Mutating a helical minibinder against a sugar transporter subunit

A binding site that mixes exposed nonpolar groups with charges of both signs poses a chemical problem: a partner has to cover the greasy parts without burying any charge unpaired. The site here, formed mostly by helices and loops, lies on subunit IIB of a bacterial PTS mannose/fructose/sorbose transporter. The binder has 64 residues and meets it with two helices. All structures and binding outcomes below come from computation, and none from experiment.

Target sequence: MPLEMIRIDDRLIHGQVVVGWCPVLKPDRLILCDDEVAQSEWEAEIYKDAASDYQTSIYTVAEAAAALRSEQFKNEKLFLIVGSPEVIVRLTDLGLKINKVIVGGMHHQPGKRKILDFVYIDDRDLEYFRVLTERQVSLEAKDVPTCKSFDLAKKLGLN

Starting design: VKREEIIEKAEETASRIFKRQFRRFIYNYGQGKITRATESEIRDLHFITALITKLAVRKLRRLQ

Computed backbone of the complex, before any changes:
């Protein structure tokens, strides 16, 4: 599988992704996997414009699973961005093999509690992370390339 | 496609994207907490505002 990095970021594609991560990763393609964005022509165009220096594909979960299980990107370095751990679980339900996920942002919302300055979760998020660890997915938390990396599964008491 | 429909779609899209980008600020404001935007939130505000404006202008130009 050609996935160079998988990032959970509830802001999806934004300046820290494009200016911070992409120059370090140098991906051939960004993949944004979000059902609502993929089904909205306007949002899809905005996120493609946000990453205009890079080839960008915007997919529903079903489309991303099909594309990433195919050979169409076999020669490309891919950077996958999703908005929540639920999307990663859904991708693995559809047969996508995922070894590691980096949590880059899960911010304040009603009912969420602080794990890190840039990671807030509720019980549903925790259950999705538990499922991922049971599926042997490594969980790391890292905001920007220069910041400290955290073992998120250990922080959550899942290993 | 009418000019008004493009404006309405731009407003809807801006609202969804701003809500996503500023969740922390919106949550604290709804709790009655005085809070300041982070440097990251400020940079993203400039970035996203420019992109939404660019998209809206592009769509309006295609109406001719």
């Amino acid at each position: 599988m050609p996935l160079e990095m998988i990032r959970i970021d509830d802001r999806l594609i934004h300046g820290q992704v494009v200016v911070g991560w992409c120059p370090v990763l140098k991906p051939d393609r960004l993949i944004l996997c979000d059902d609502e964005v993929a089904q909205s022509e306007w949002e899809a165009e905005i996120y493609k414009d946000a990453a205009s220096d890079y080839q960008t594909s915007i997919y529903t979960v079903a489309e991303a699973a099909a594309a990433l299980r195919s050979e169409q990107f076999k020669n490309e370095k891919l950077f996958l961005i999703v908005g929540s751990p639920e999307v990663i679980v859904r991708l693995t339900d559809l047969g996508l093999k995922i070894n590691k996920v980096i949590v880059g942002g899960m911010h304040h919302q009603p009912g969420k509690r602080k794990i890190l300055d840039f990671v807030y979760i509720d019980d549903r998020d925790l259950e999705y992370f538990r499922v991922l660890t049971e599926r042997q997915v490594s969980l790391e938390a890292k905001d920007v390339p220069t910041c400290k990396s955290f073992d998120l599964a250990k922080k959550l008491g899942l290993n | 496609v009418k000019r008004e429909e493009i404006i309405e779609k731009a407003e809807e899209t801006a609202s969804r994207i701003f809500k996503r980008q500023f969740r922390r600020f919106i949550y604290n404001y709804g709790q009655g907490k005085i809070t300041r935007a982070t440097e990251s939130e400020i940079r993203d505000l400039h970035f996203i505002t420019a992109l939404i404006t660019k998209l809206a202008v592009r769509k309006l130009r295609r109406l001719q």

In the starting model, both binder helices gather around target W42, and helix 2 also lies against target I46 and A50. The later part of helix 1 reaches the target loops that carry R11 and H108. Each variant is made from the best design so far and compared with it.

1. R16Y with L51M ranks lower than the starting design. Binder R16, in helix 1, forms a salt bridge with target E43, while binder L51, in helix 2, rests against target I46, D49 and A50. The variant cannot be placed on the target with confidence, so its new contacts are unknown. Losing the charge pair or exchanging leucine for the more flexible methionine could each be responsible. Neither mutation is kept.

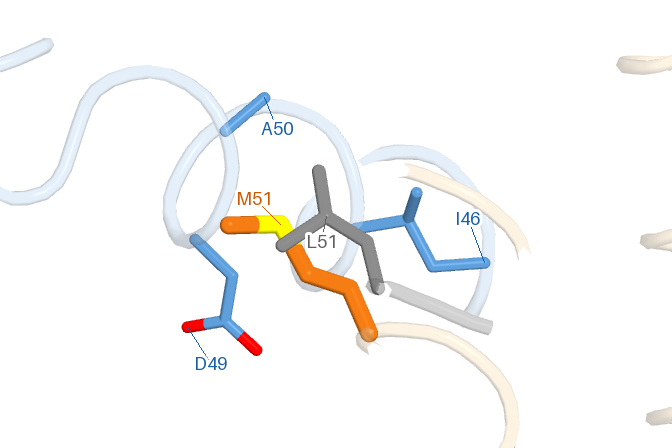
Binder mutation L51M beside target I46, D49 and A50, with the old side chain in gray, the new one in orange and target residues in blue. Throughout, dashed lines are the polar contacts of just the one model drawn; the text counts only contacts that most of the models share.

2. Y27L leaves predicted affinity about the same. The tyrosine, late in helix 1, lies against target H108, Q109 and P110. Leucine still reaches H108 and P110, and binder I52 picks up a contact with target I46. An aliphatic side chain appears to cover this loop about as well as a ring does. The starting design remains the best so far.

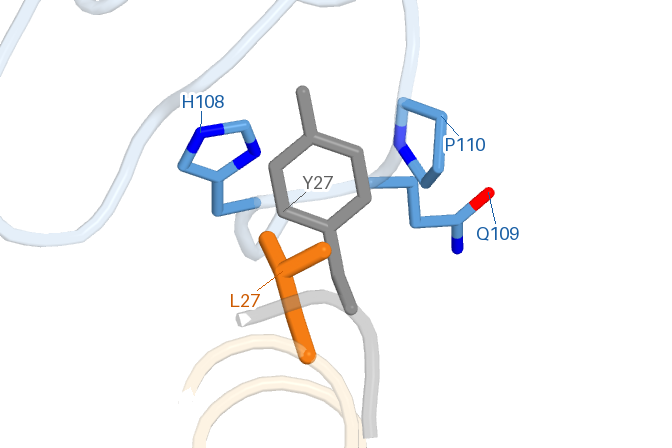
Binder mutation Y27L next to target H108, Q109 and P110.

3. With Q21P and E41Y, predicted affinity decreases. Binder Q21, in helix 1, leans on target R11 and hydrogen bonds to its backbone, whereas binder E41, in helix 2, has no consistent partner. No reliable bound structure emerges for the variant. Proline lacks a backbone NH and tends to kink a helix, which makes it a plausible cause, but the tyrosine cannot be excluded. Both are dropped.

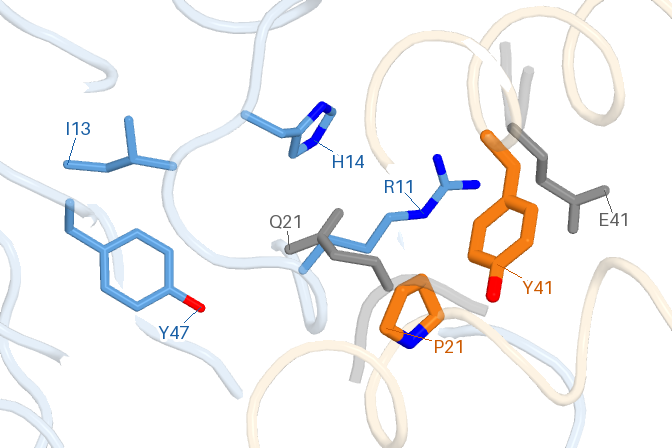
Binder mutations Q21P and E41Y, shown with target R11, I13, H14 and Y47.

4. R23K together with Y27L ranks about level with the starting design. Binder R23, in helix 1, pairs with the charge of target D10, hydrogen bonds to its backbone and touches target Q109. Lysine keeps the salt bridge and the Q109 contact but gives up the backbone bond, while binder L27 covers target H108, Q109 and P110. That backbone bond seems to matter little. Nothing is carried forward.

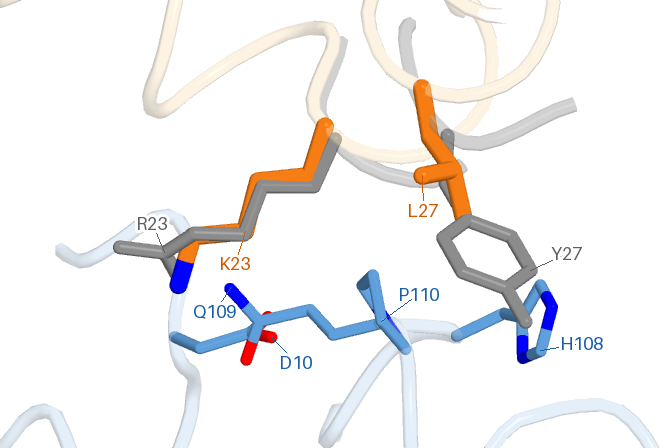
Binder mutations R23K and Y27L near target D10, H108, Q109 and P110.

5. L51I ranks lower. The original leucine sits against I46, D49 and A50 on the target helix, and with isoleucine the binding mode becomes uncertain. The two side chains are isomers, so the likely issue is shape: isoleucine branches next to the backbone, which restricts its orientations and suits a helix less well. This fits the first variant, where L51 is also replaced, though in company. Leucine stays.

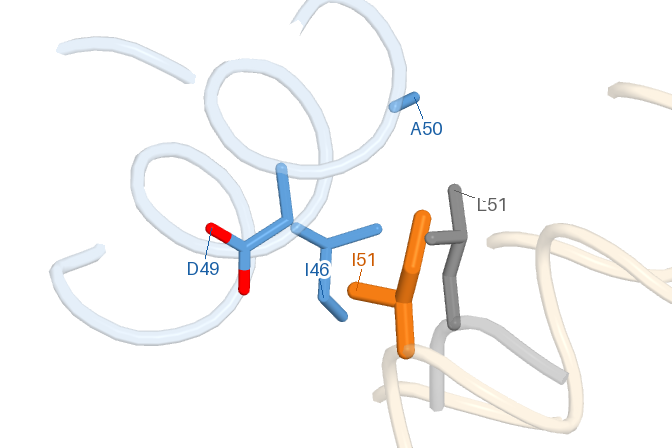
Binder mutation L51I against target I46, D49 and A50.

6. Predicted affinity is essentially unchanged by E41D. Neither glutamate nor aspartate at this helix 2 position holds a lasting contact with the target, so shortening the acid plausibly changes little. Nearby, binder Q21 stops packing against target R11, at no evident cost. The mutation is not adopted.

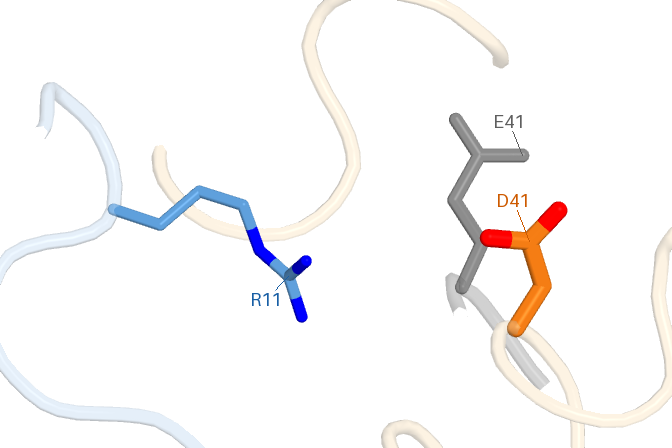
Binder mutation E41D, shown with target R11.

7. Q21Y ranks higher. Glutamine at this position contacts only target R11. Tyrosine packs against both R11 and H14 of the target, hydrogen bonds to the backbone of target I13, and uses its own backbone to bond to R11. Further along helix 1, binder R23 and N28 gain hydrogen bonds to target Q109 and H108, respectively. In exchange, R23 loses its bond to the target D10 backbone, binder D44 loses its salt bridge with target R11, and binder R24 comes close to the like charge of R11. The broad ring with a polar tip probably fills this loop well enough to outweigh those costs. The variant becomes the best design so far.

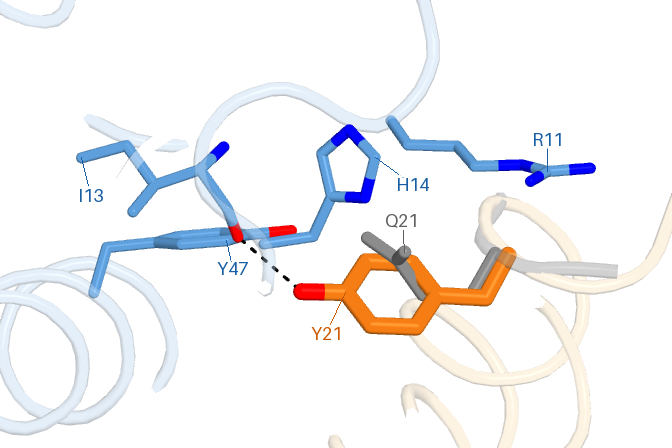
Binder mutation Q21Y among target R11, I13, H14 and Y47.

8. Y21F plus D44E makes no clear difference to the ranking. Phenylalanine preserves the packing on target R11 and H14 but, having no hydroxyl, drops the hydrogen bond to the target I13 backbone. In helix 2, E44 reproduces the contacts of D44, packing on and bonding to target H14 and bonding to the backbone of target G15. Binder R24 now rests on target H108 and no longer crowds R11. Small gains and losses may cancel. Y21 and D44 are retained.

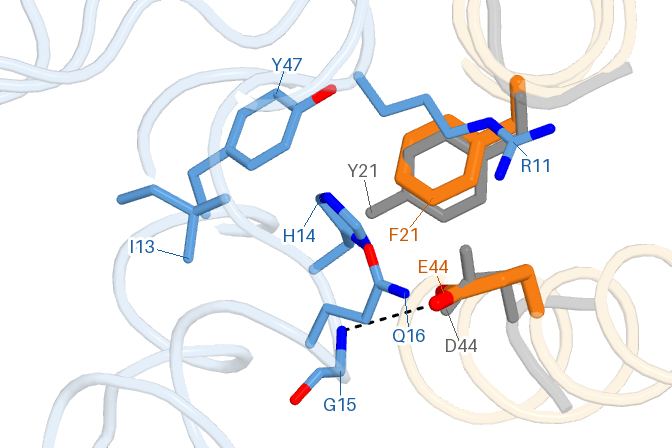
Binder mutations Y21F and D44E with target R11, I13, H14, G15, Q16 and Y47.

9. Predicted affinity decreases with T13M and L55F. Binder T13, in helix 1, touches target W42 and E43, and methionine extends that reach to target I46. In helix 2, F55 meets the same target residues as L55: W42, E45 and I46. Farther away, binder Y21 and R23 lose hydrogen bonds to target R11 and Q109, although binder D44 recovers its salt bridge with R11. Added bulk around W42 may shift the whole binder, but the effect cannot be assigned to either mutation. Both are discarded.

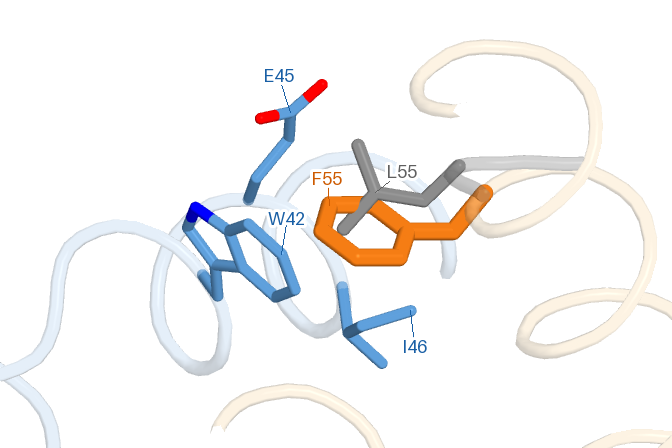
Binder mutation L55F against target W42, E45 and I46.

10. A10K ranks far lower. The methyl group of binder A10, in helix 1, packs against target W42, and the lysine variant has no dependable placement on the target. The likely reading is that this spot has room only for a small side chain, and that a long, charged one is hard to bury beside the indole ring. Alanine is kept.

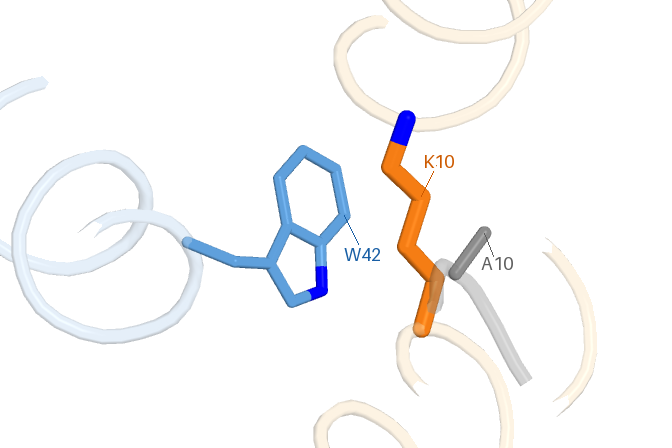
Binder mutation A10K beside target W42.

11. I52W lowers the predicted affinity. Isoleucine and tryptophan at this helix 2 position both contact only target I46, so the large ring finds no new partner. Meanwhile binder I17 loses its packing on target E43 and I46, and the polar contacts around target R11 rearrange. Tryptophan may hold helix 1 away from the target, displacing packing that is already in place. I52 remains.

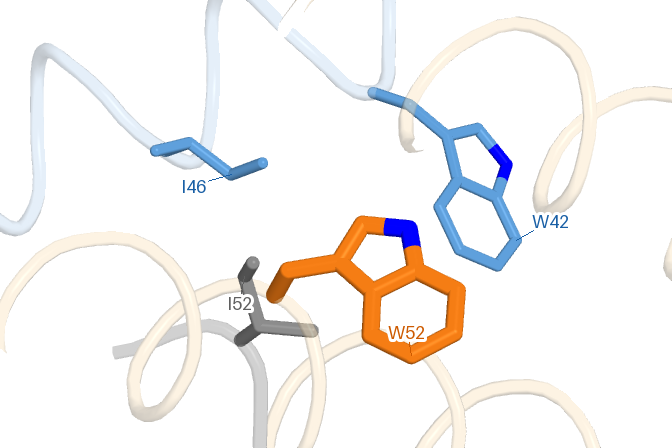
Binder mutation I52W near target W42 and I46.

12. R20A brings a large decrease in predicted affinity. Binder R20, in helix 1, lies along target R11 and L12, forms a salt bridge with target E43 and hydrogen bonds to target Y47. Alanine is too short to do the same, and the variant's position on the target is unresolved. Arginine probably serves as an anchor, offering a long stem for packing and a positive tip for an acidic neighborhood. It stays in the design.

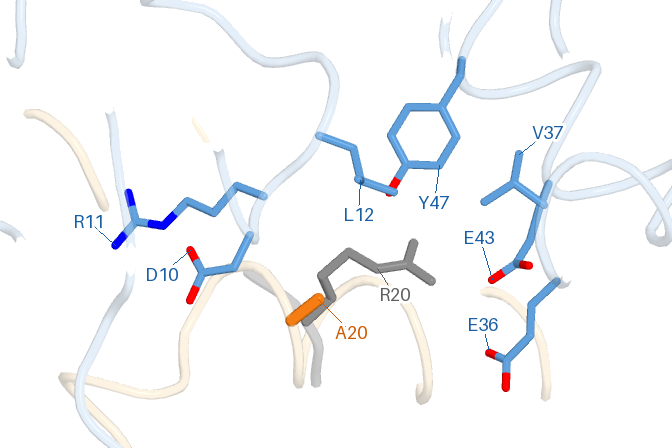
Binder mutation R20A with target D10, R11, L12, E36, V37, E43 and Y47.

13. Combining A10K and R16Y gives a variant that ranks far lower. The mutations replace the small binder residue on target W42 and the arginine that packs and pairs with target E43, and no trustworthy complex results. Since A10K alone already causes a large drop, this says little about R16Y. Neither is carried forward.

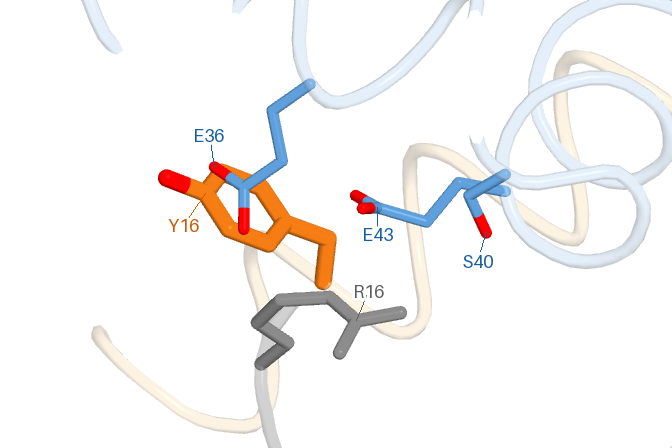
Binder mutation R16Y, with the variant laid onto the earlier design's pose, near target E36, S40 and E43.

14. With K9A and I48F, predicted affinity increases. In helix 1, A9 still touches target W42, as the lysine does. In helix 2, I48 only grazes target I46, whereas F48 packs against target I46, Y47 and A50. Elsewhere, binder I17 loses contact with target E43, and binder R23 loses its salt bridge with target D10. Filling an underused hydrophobic patch with a ring is an attractive explanation, but alanine also favors helix and removes a charge beside W42, and neither mutation is tested alone. Both join Q21Y in the best design so far.

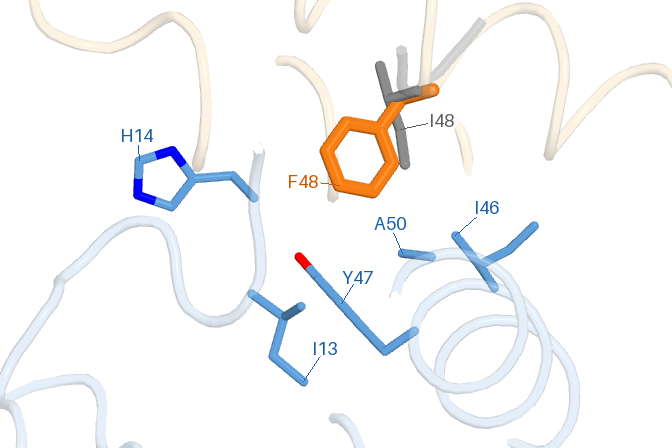
Binder mutation I48F among target I13, H14, I46, Y47 and A50.

15. The R20E and R58Y variant ranks far lower. At this stage binder R20 forms salt bridges with target E36 and E43, and binder R58, in helix 2, forms one with target E45. The variant yields no confident binding mode. Glutamate at position 20 would face acids of its own charge, and the R20A result suggests that losing this arginine could suffice, though R58Y may add to the drop. Both arginines are retained.

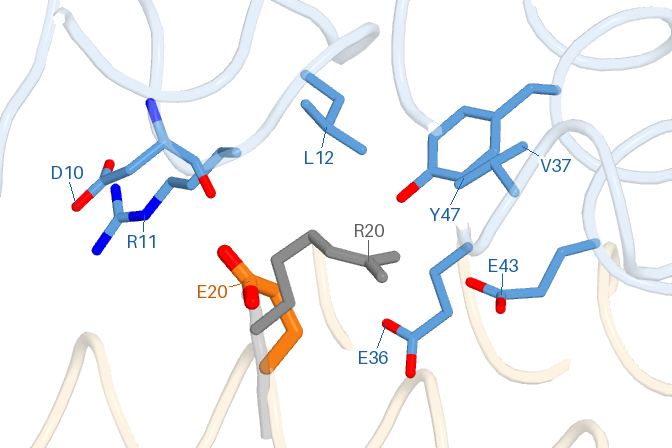
Binder mutation R20E, with the variant laid onto the earlier design's pose, near target D10, R11, L12, E36, V37, E43 and Y47.

16. A56V ranks lower. Both alanine and valine at this helix 2 position pack on target W42, and no other contact changes, so the contacts do not explain the result. Valine may be too bulky here, or its weaker preference for helix may count against it. A56 is kept.

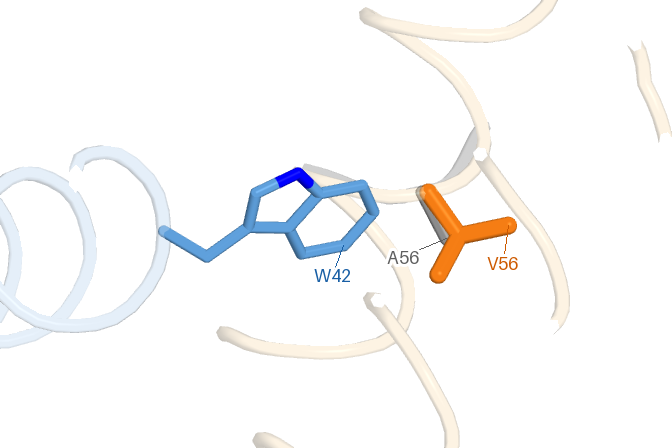
Binder mutation A56V beside target W42.

17. R23D increases predicted affinity. Binder R23, no longer paired with target D10, packs on and hydrogen bonds to target Q109, while the aspartate merely brushes target Q109 and P110. The other changes are at its neighbors. Binder R20 trades its bonds to target E43 and Y47 for one to the target D10 backbone, binder I17 reaches Y47, and binder R16 packs on E43 while releasing target S40. The contacts give no clear cause. One possibility is that an acid eases repulsion in this arginine-rich stretch of helix 1, which lysine would not do. R23D is carried forward.

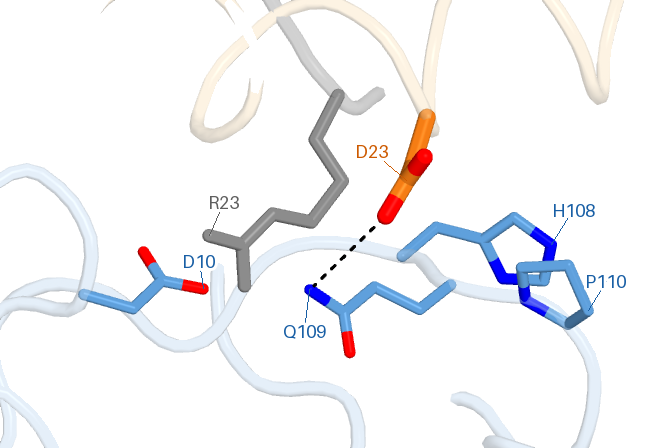
Binder mutation R23D near target D10, H108, Q109 and P110.

18. Y21F, now on its own, ranks lower. Binder Y21 here packs only on target R11. F21 adds packing on target H14 and a bond from its own backbone to R11. Binder R20 swaps its bond to the target D10 backbone for its former partners, target E43 and Y47, and binder R16 pairs with target E36. These contacts do not account for the decrease. The same mutation is neutral alongside D44E in an earlier design, so the value of the hydroxyl seems to depend on context. Tyrosine stays.

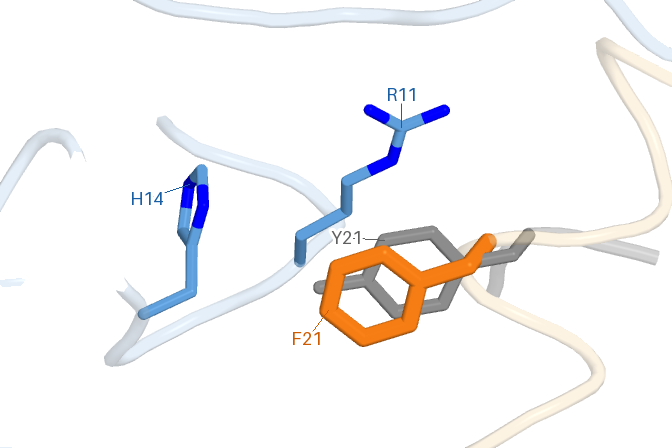
Binder mutation Y21F with target R11 and H14.

19. R24D with E41I ranks higher. Binder R24, in helix 1, makes only glancing contact with target R11 and H108. D24 forms a salt bridge with R11, packs against target H107 and H108, and hydrogen bonds to the H108 backbone. Binder E41 has by now acquired a salt bridge with R11, which I41 gives up while keeping the packing. Binder D23 and Y27 gain contacts with target P110 and Y120, respectively, and binder R58 pairs with target D49, while binder R20 leaves R11 and binder I17 leaves target Y47. Replacing a like charge near R11 with an opposite one is a plausible benefit, although the two mutations are not separated. Both are kept.

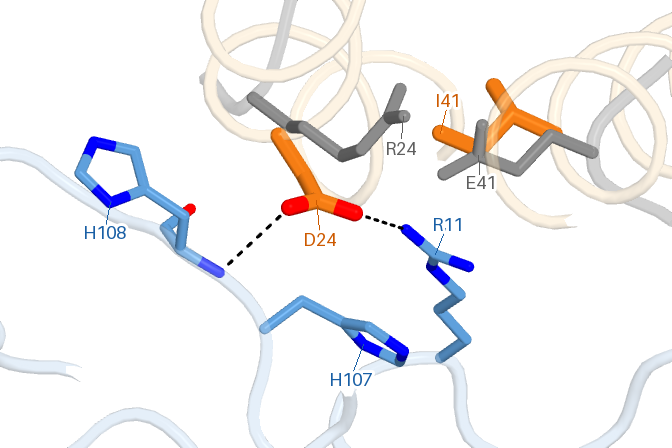
Binder mutations R24D and E41I with target R11, H107 and H108.

The overall best design carries K9A, Q21Y, R23D, R24D, E41I and I48F. It ranks far higher than the starting design, and its interface is predicted with confidence.

Final design: VKREEIIEAAEETASRIFKRYFDDFIYNYGQGKITRATESIIRDLHFFTALITKLAVRKLRRLQ

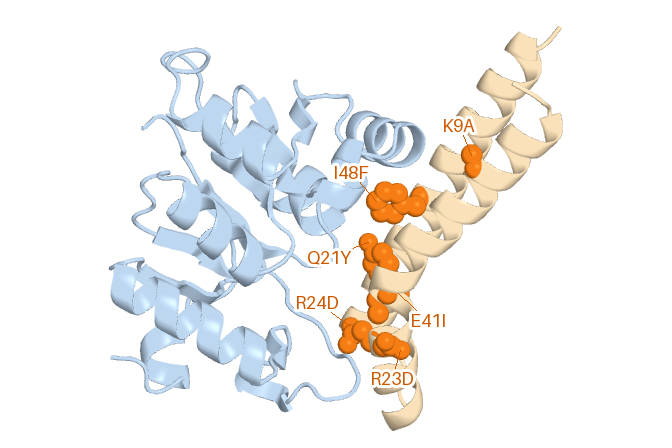
The whole final complex, with the target in pale blue, the binder in pale orange and the side chains that differ from the start as orange spheres.

The predictions favor a close, largely nonpolar fit around target W42 and I46. Binder I6, A9, A10, T13, L55 and A56 surround the tryptophan, with alanine preferred over lysine at 10 and over valine at 56. Binder I17, L51 and I52 cover target I46, and the best design adds F48 across target H14, I46 and Y47. Isoleucine at 51 and tryptophan at 52 are disfavored, as is enlarging positions 13 and 55 together.

Among the charged positions, the predictions most strongly favor keeping binder R20, which ends up packed on target L12, paired with target D34 and bonded to the target D10 backbone. Binder R16, R58 and K59 meet the acids of the target helix, though none is tested alone. At the target loops, the favored arrangement is binder Y21 and I41 against target R11, an acid at 23, an acid at 24 between target R11 and H108, and an acid at 44 beside target H14. Position 27 tolerates tyrosine or leucine in the starting design. The changes to avoid above all, by these predictions, are a long, charged side chain at binder position 10 and the loss of arginine at 20.